# Fitting a minibinder to a Campylobacter oxidoreductase

Burying a protein surface removes water from oily and polar groups alike. The oily groups benefit, but the polar ones need replacement partners. The site considered here, on an SDR family NAD(P)-dependent oxidoreductase from *Campylobacter coli*, presents both kinds across its strands, helices and loops, and a 91-residue minibinder has to accommodate them together.

The structures are computer models, so read every effect on binding as a prediction, not a measurement.

Target sequence, possibly one domain of the protein: MVINASDQCFVGKPNSFAYGLTKGALGQITKSLSLDLAPKIRINAVCAGTIKTPMAERLFQDFANITHGGNTDFYWQNEAEKYPLKKVGQANEVAELIYFLASPKASFITGGLYLIDGGLTAGIPH

Starting binder: LHLVIPLNGEPHPLFFLAELGGAVIMVITRNPNDDDDDDDDDDDDDAEDVRLMIEAQERFMEELAQFDSEEAREMLASARRFHAAFVAEYQ

Predicted starting complex, target first:
């Protein structure tokens, strides 16, 4: 079992109290359920940063058409600059981690919270 | 929306990407490399695996229901839709 959590399992963000509280709770739920359902089911979480998906691109394009002349590239570039890797994540990159955690190759991995965040949470921002 | 994540160009039994609202519940019941033999145990394991997934989903929803936030309510609604579809598919 793989739970989609957030980098907010590990860090808070401004104006995100309810989201951050919920994602923190997902972190603890992952740990508690993994212990309760072991050894029959392994339970882990992926804690992603910002992920660029085709659906998110369509939603942002619709929003930008209404508010900012239809250009979303500036938004994505500004988001990417926040990350040490200077990019946002791609859906297939997260899928590879989910697949690994769900596979028998991860047979000794349970109750873990796994960051996939381009290094965002590794340091102290200035 | 159901997302099948192909790996190496082959569809995998990766089910249960809950969309939207931030909860993805994904479960694999079986090692893809264990296609071979032991027929009796495999049938019982499949049924038990489905039961355990339903239990895990229900326990997850129970824990979520204890949080009073709009985000938790959205996640719970998504998890309930996924759970209903899962139960209907694997009856």
């Amino acid at each position: 079992m793989v739970i989609n959590a957030s980098d907010q399992c590990f860090v808070g963000k401004p104006n995100s109290f309810a989201y951050g509280l919920t994602k923190g709770a997902l972190g603890q739920i992952t740990k508690s359920l993994s212990l309760d359902l072991a050894p029959k089911i392994r339970i882990n979480a992926v804690c992603a940063g910002t992920i660029k998906t085709p659906m998110a691109e369509r939603l942002f394009q619709d929003f930008a058409n209404i508010t900012h002349g239809g250009n979303t590239d500036f938004y994505w570039q500004n988001e990417a600059e926040k990350y040490p890797l200077k990019k946002v994540g791609q859906a297939n990159e997260v899928a590879e981690l989910i697949y690994f955690l769900a596979s028998p190759k991860a047979s000794f991995i349970t109750g873990g919270l796994y960051l996939i965040d381009g290094g965002l949470t590794a340091g102290i921002p200035h | 929306l159901h997302l099948v994540i192909p790996l190496n160009g082959e569809p995998h039994p990766l089910f249960f990407l809950a969309e939207l609202g931030g909860a993805v519940i994904m479960v694999i019941t079986r090692n893809p490399n264990d296609d071979d033999d032991d027929d009796d145990d495999d049938d019982d394991d499949d049924a038990e695996d489905v039961r355990l997934m339903i239990e895990a989903q229900e326990r997850f929803m129970e824990e979520l229901a204890q949080f009073d936030s709009e985000e938790a309510r959205e996640m719970l609604a998504s998890a309930r839709r996924f759970h209903a579809a899962f139960v209907a598919e694997y009856q």

The starting binder has no reliably modelled position on the target. Each step edits the parent, meaning the best design so far, and is compared with it.

## The binder's sheet

What does A23G/I25F do to the starting design? The pair is predicted to improve binding, and the variant becomes the parent. A defined complex emerges, in which the binder's loop residue Gly23 forms a backbone hydrogen bond with target Ala48. Phe25, in the binder's third strand, bonds backbone to backbone with target Val46 and lays its ring against Val94 and Ile98.

Glycine may let the loop turn into strand pairing, while the larger ring may cover nonpolar helix surface. Since the edits arrive together, neither can take the credit alone.

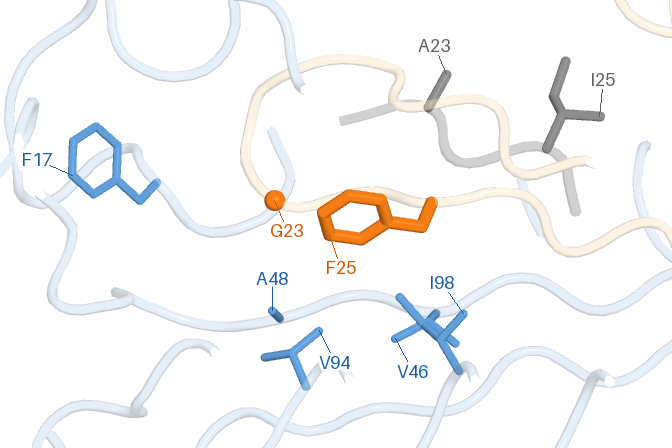
I25F/A23G near target Val46, Ala48, Val94 and Ile98, with the old binder laid onto the new pose; old side chains are gray, new ones orange and target residues blue. In every panel, a dashed line is a polar contact in that particular model; only those that persist from model to model count as bonds in the text.

How does L3I/E19L fare? It is predicted to bind worse, so the parent stays. In the parent, Leu3 of the first strand has no consistent target partner, and Glu19 of the second strand rests against target Cys9. The variant cannot be placed with confidence. Losing a charge or branching a side chain nearer the backbone could disturb the sheet, but the contacts do not settle the cause.

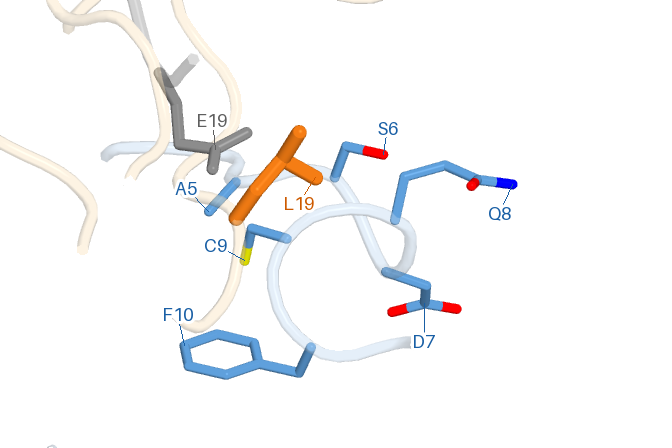
E19L beside target residues Ala5 through Phe10, with the variant laid onto the parent's pose.

## The binder's first helix and a flanking loop

Does R59K make a difference? Predicted binding is about the same, and arginine stays. Arg59, in the binder's first helix, lies against target Leu33 and Asp36 and forms a salt bridge with the latter. Lysine keeps only the Leu33 contact. The bridge apparently adds little, perhaps because water competes well for these charges.

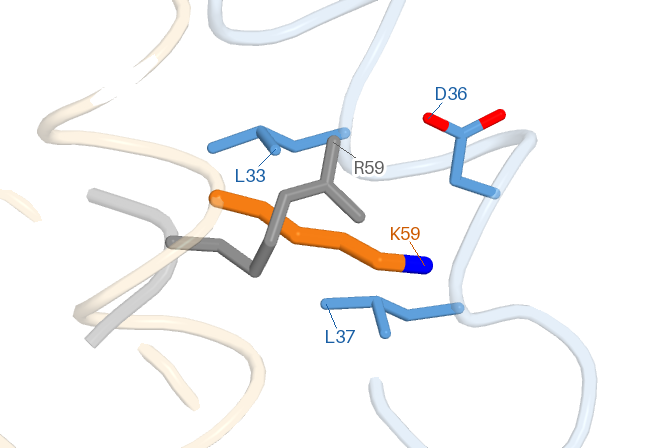
R59K with target Leu33, Asp36 and Leu37.

What about D34N? The score is essentially unchanged, and the edit is not kept. Neither aspartate nor asparagine at this binder loop position touches the target consistently, which may explain why the charge matters so little. Elsewhere, binder Val24 loses contact with target Leu26 at no evident cost.

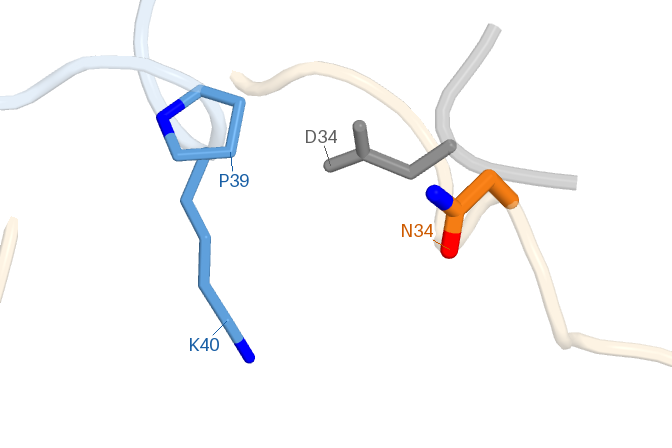
D34N with target Pro39 and Lys40.

## The third strand and its neighbors

What follows from V27L? This edit is predicted to improve binding greatly and is carried forward. Both residues hold the third strand's backbone hydrogen bond to target Asn44. Valine touches target Ile98, Leu101 and Ala102, whereas leucine touches just Leu101 and Ala102.

Elsewhere, binder Arg30 gains a hydrogen bond to the backbone of target Lys40, and binder Phe60 meets target Leu26. Binder Met26 and Leu52 lose their packing against target Ala45 and Ile41, respectively. Leucine's longer reach may seat the whole binder better, since the gain does not come from additional partners at position 27.

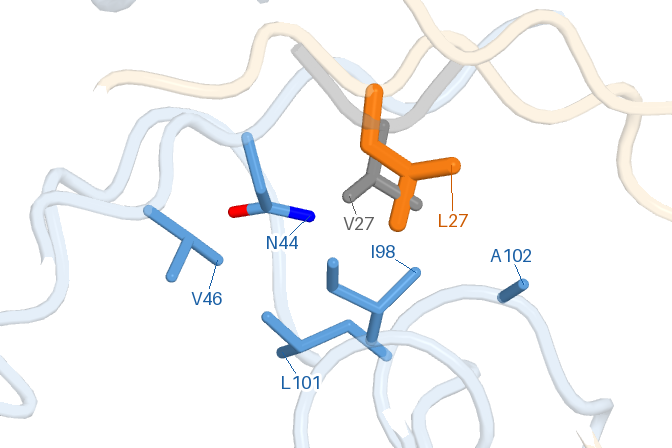
V27L among target Asn44, Val46, Ile98, Leu101 and Ala102.

How does L1F/F60Y compare? The variant is predicted to bind far worse and is set aside. The parent's Leu1 pairs with the backbone of target Ala5 and touches Ala5 and Thr53. Its helical Phe60 sits against target Leu26, Ile29 and Leu33. After the edits, no dependable pose remains. A tyrosine hydroxyl could be costly on that oily patch, though this step cannot separate its effect from that of Phe1.

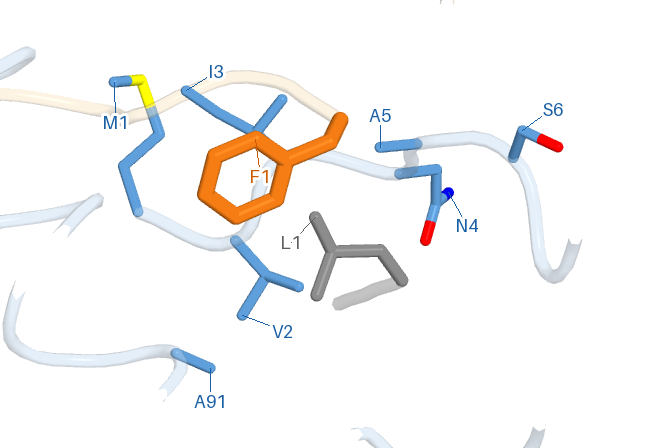
L1F near target Met1 through Ser6 and Ala91, with the variant laid onto the parent's pose.

What happens with M26V/L27F? It is far inferior by the score, and the parent is retained. Binder Met26 only grazes target Leu26, Thr30 and the Ile43 to Ala45 stretch, while Val26 packs against Leu26. Phe27 keeps the backbone bond to target Asn44 but trades Leu101 and Ala102 for Val46 and Ile98.

Binder Ile5 also gains target Ile98, while binder Leu17 loses Ile3 and Ile98, and binder Leu1 loses its packing on Ala5. The ring may crowd the space between the target's strand and helix, although Val26 could share the blame.

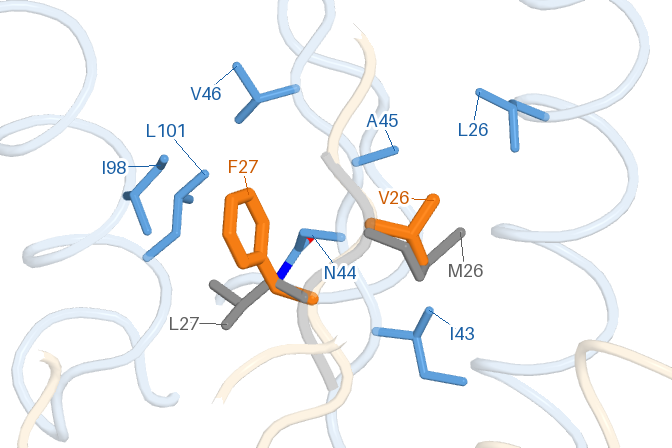
L27F/M26V with target Leu26, Ile43 through Val46, Ile98 and Leu101.

And L27A/E71D? These edits are predicted to impair binding severely and are dropped. In the parent, Leu27 reaches target Leu101 and Ala102, and Glu71 of the second helix touches target Thr22. With both shortened, the model finds no convincing placement. Alanine probably leaves a gap, which would fit a preference for leucine's size at position 27, but the contribution of Asp71 is unknown.

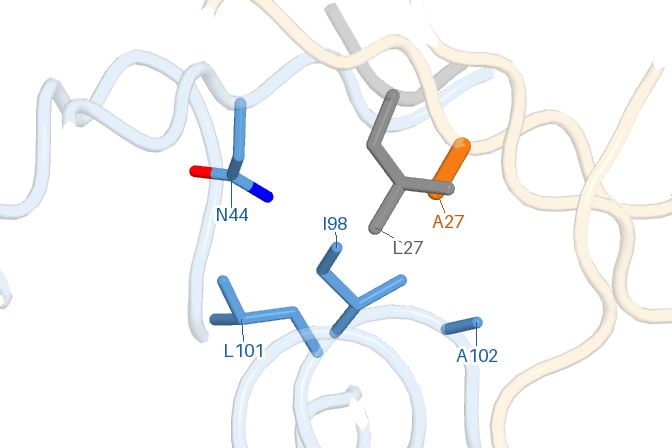
L27A near target Asn44, Ile98, Leu101 and Ala102, with the variant laid onto the parent's pose.

## The rim of the interface

What is the effect of N31Q/F67R? This design is predicted to bind better and becomes the parent. Binder Asn31, in the loop after the third strand, hydrogen-bonds to target Arg42 and the backbones of Pro39 and Lys40. The longer glutamine gives up the Pro39 bond, keeps the others and reaches the backbone of Ser107, packing against all of these residues.

In another binder loop, Phe67 touches target Ala25 and Ile29. Arginine keeps Ile29 and adds a hydrogen bond to Gln28. Binder His12 also gains target Tyr99 and Ala102, and binder Pro13 gains Ser103, while binder Met75 leaves target Leu26. Long side chains with polar tips seem suited to this rim, though either edit could account for the improvement.

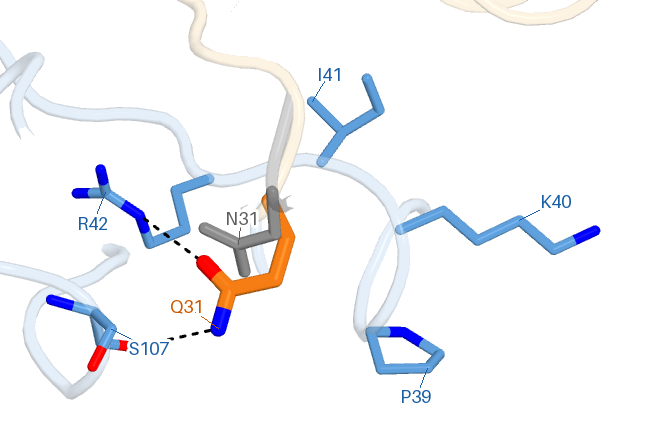
N31Q with target Pro39, Lys40, Ile41, Arg42 and Ser107.

## The first strand and surrounding positions

Where does L1F/M53I leave the design? It is predicted to bind about as well as the parent, which stays. Binder Phe1 exchanges leucine's contact with target Ala5 for a backbone bond to Ser6 and packing against Cys9, Phe10, Thr53 and Ala91. Helix position 53 only brushes target Ile41 with either side chain.

Other contacts shift in both directions: binder Ile28 moves from target Ile43 to Ile41, for example, and binder Met26 leaves target Leu26. Gains and losses may cancel. The tolerance of Phe1 here casts more suspicion on Tyr60 in the earlier pairing, although the parent has since changed.

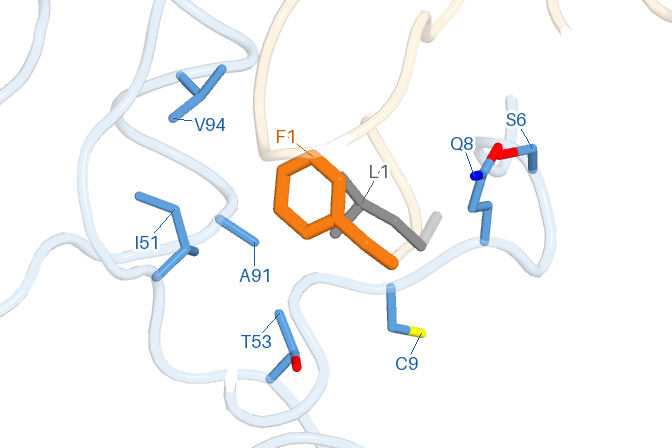
L1F with target Ser6, Cys9, Thr53 and Ala91 among the nearby residues.

What does G9R do? It is predicted to impair binding sharply, so glycine stays. Binder Gly9 lies in a loop and has no regular target contact, yet the arginine variant loses any well-defined pose. Contacts do not explain this. The loop may need a backbone shape that glycine adopts easily, or it may lack room for a large side chain.

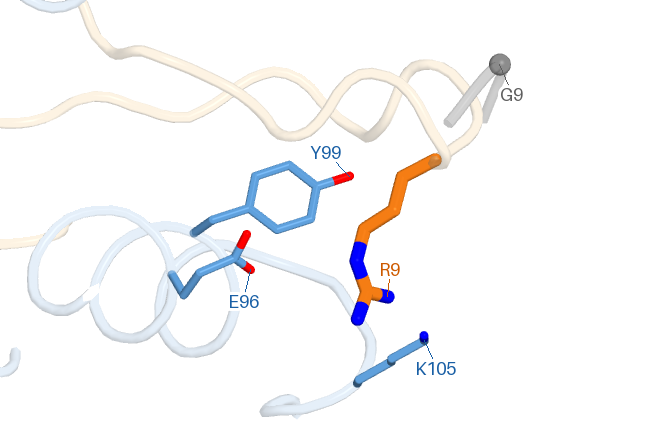
G9R near target Glu96, Tyr99 and Lys105, with the variant laid onto the parent's pose.

How does I5F/L7V perform? Predicted binding hardly moves, and the pair is not adopted. Binder Ile5 pairs with the backbone of target Met1 and touches Tyr99. Phenylalanine keeps both interactions and adds packing against Met1, Ile3, Ala95 and Ile98. In the following loop, Leu7 has no lasting partner, and Val7 only skims target Met1 and Tyr99. Binder Leu1 and Pro6 also pick up target Phe10 and Tyr99, respectively. Broader contact alone does not guarantee a better prediction.

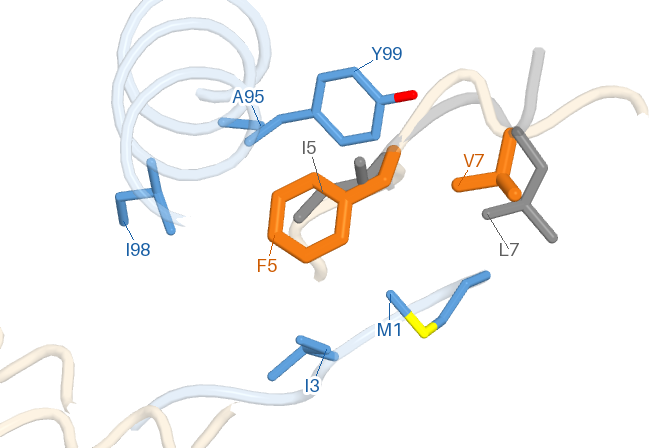
I5F/L7V with target Met1, Ile3, Ala95, Ile98 and Tyr99.

What comes of L1E/A56F? By the score it is far inferior, and it is discarded. Binder Glu1 loses leucine's contact with target Ala5 and finds no stable substitute. In the first helix, Ala56 lightly touches target Leu33, Leu37 and Ile41, while Phe56 packs against Leu33.

Binder Pro13 comes away from target Ser103 and Pro104, and binder Met26 from target Leu26, despite some new contacts elsewhere. The ring may wedge the partners into a poorer arrangement, or the charge may unsettle the strand's end.

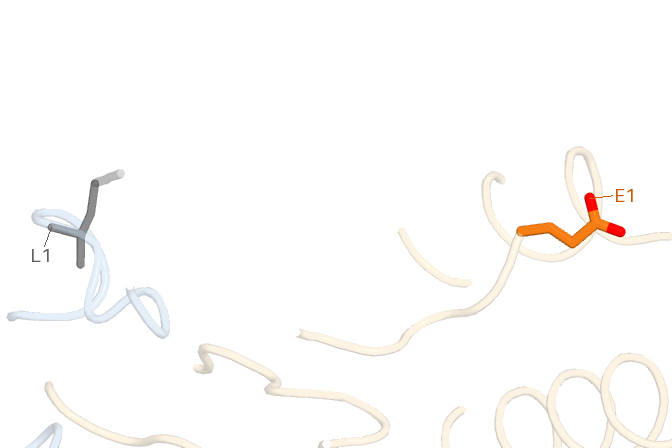
L1E with the old binder laid onto the new pose and no target residue near enough to be drawn.

## The loop after the third strand

How does the design respond to M26G/Q31D? It is predicted to bind much worse, and the parent stands. Binder Met26 packs against target Leu26 and Ile43, while Gln31 bonds to Lys40, Arg42 and Ser107. The variant has no trustworthy pose. Glycine removes the packing side chain and tends to destabilize strands. Aspartate could attract Arg42, but it is shorter than glutamine and cannot donate side-chain hydrogen bonds. Either loss could matter.

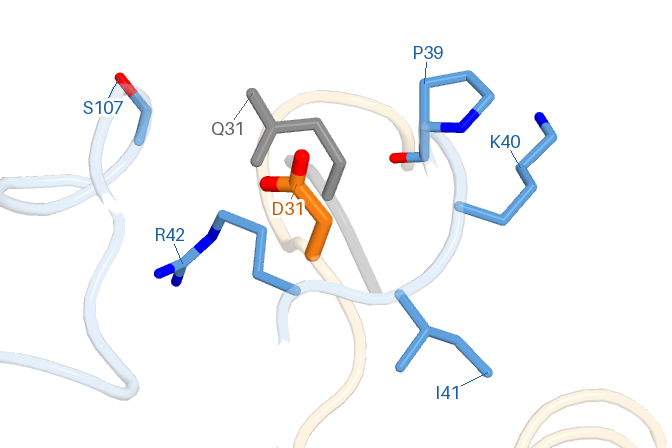
Q31D with target Pro39 through Arg42 and Ser107.

What about F15L/Q31W? The pair is predicted to impair binding heavily and is not kept. In the binder's second strand, Phe15 touches target Met1 and Ala102, but leucine retains only Ala102. Trp31 abandons glutamine's partners, bonding instead to the backbone of target Ala102 and packing against Ala102, Ser103 and Pro104.

Binder Pro13 loses Ser103 and Pro104, and binder His12 loses target Tyr99, though binder Leu27 gains Ile98. The bulky indole may displace the binder's own loop, and the smaller Leu15 may add to the cost.

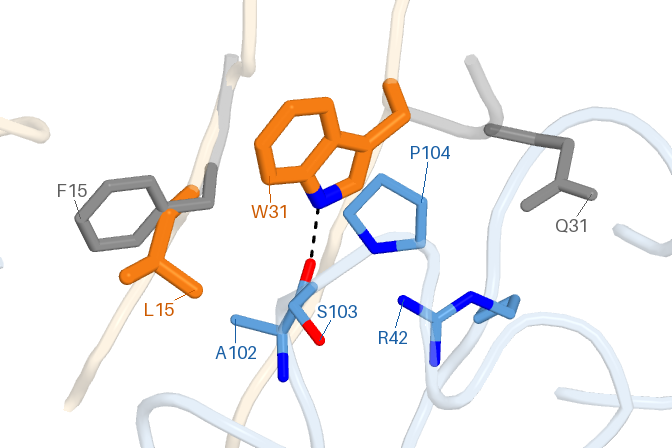
Q31W/F15L near target Arg42, Ala102, Ser103 and Pro104, with the old binder laid onto the new pose.

## The binder's amino terminus

Does L1F/P6Q alter the picture? The score is about level, so the parent remains. Binder Phe1 touches target Asp7, where leucine touches Ala5. In the loop, Pro6 only just meets target Tyr99, and Gln6 has no steady partner. Phe1 settles differently in different variants, which suggests that this end of the strand is loosely held.

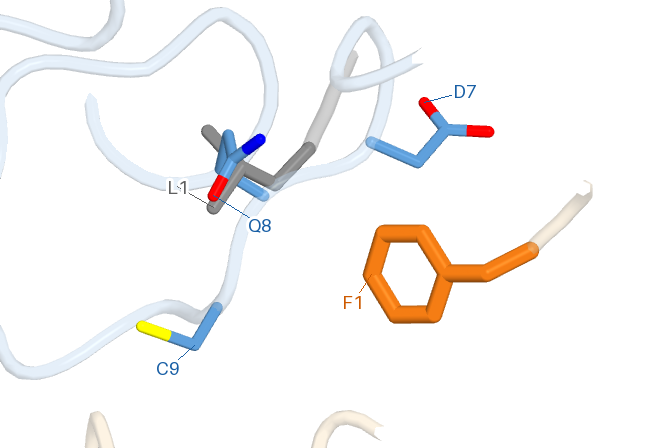
L1F near target Asp7, Gln8 and Cys9, with the old binder laid onto the new pose.

## The complex as a whole

The best design is the one produced by N31Q/F67R, carrying A23G/I25F/V27L/N31Q/F67R in all. It is predicted to bind far better than the start, and its interface is modelled with confidence.

Final binder: LHLVIPLNGEPHPLFFLAELGGGVFMLITRQPNDDDDDDDDDDDDDAEDVRLMIEAQERFMEELAQRDSEEAREMLASARRFHAAFVAEYQ

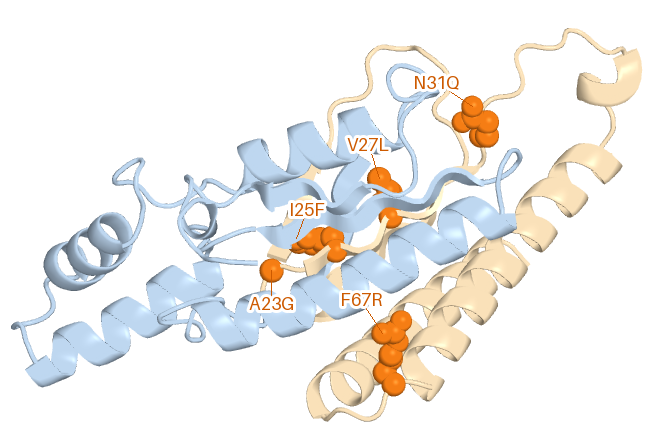
The final complex, with the target pale blue, the binder pale orange and the side chains that differ from the start shown as orange spheres.

## What this target wants

The predictions favor a binder that extends the target's sheet. Binder Gly23, Phe25, Leu27, Thr29 and Gln31 pair backbone to backbone with target Ala48, Val46, Asn44, Arg42 and Lys40, respectively, and binder Ile5 pairs with target Met1.

Around that pairing, they favor well-fitted nonpolar side chains: binder Phe25 against target Val46 and Ile98, Met26 against Leu26 and Ile43, Phe15 against Met1 and Ala102, and Phe60 against Leu26, Ile29 and Leu33. Leucine at position 27, facing target Leu101 and Ala102, has the clearest support from a single edit. At the rim, the favored design uses long polar residues, with binder Gln31 reaching target Arg42 and Ser107, and binder Arg67 reaching Gln28.

The predictions argue against arginine in place of binder Gly9. With less certainty, because the edits come in pairs, they also disfavor alanine or phenylalanine at 27, glycine or valine at 26, aspartate or tryptophan at 31, tyrosine at 60, phenylalanine at 56 and glutamate at 1. Extra aromatic contact at binder positions 1 and 5 brings no clear predicted gain.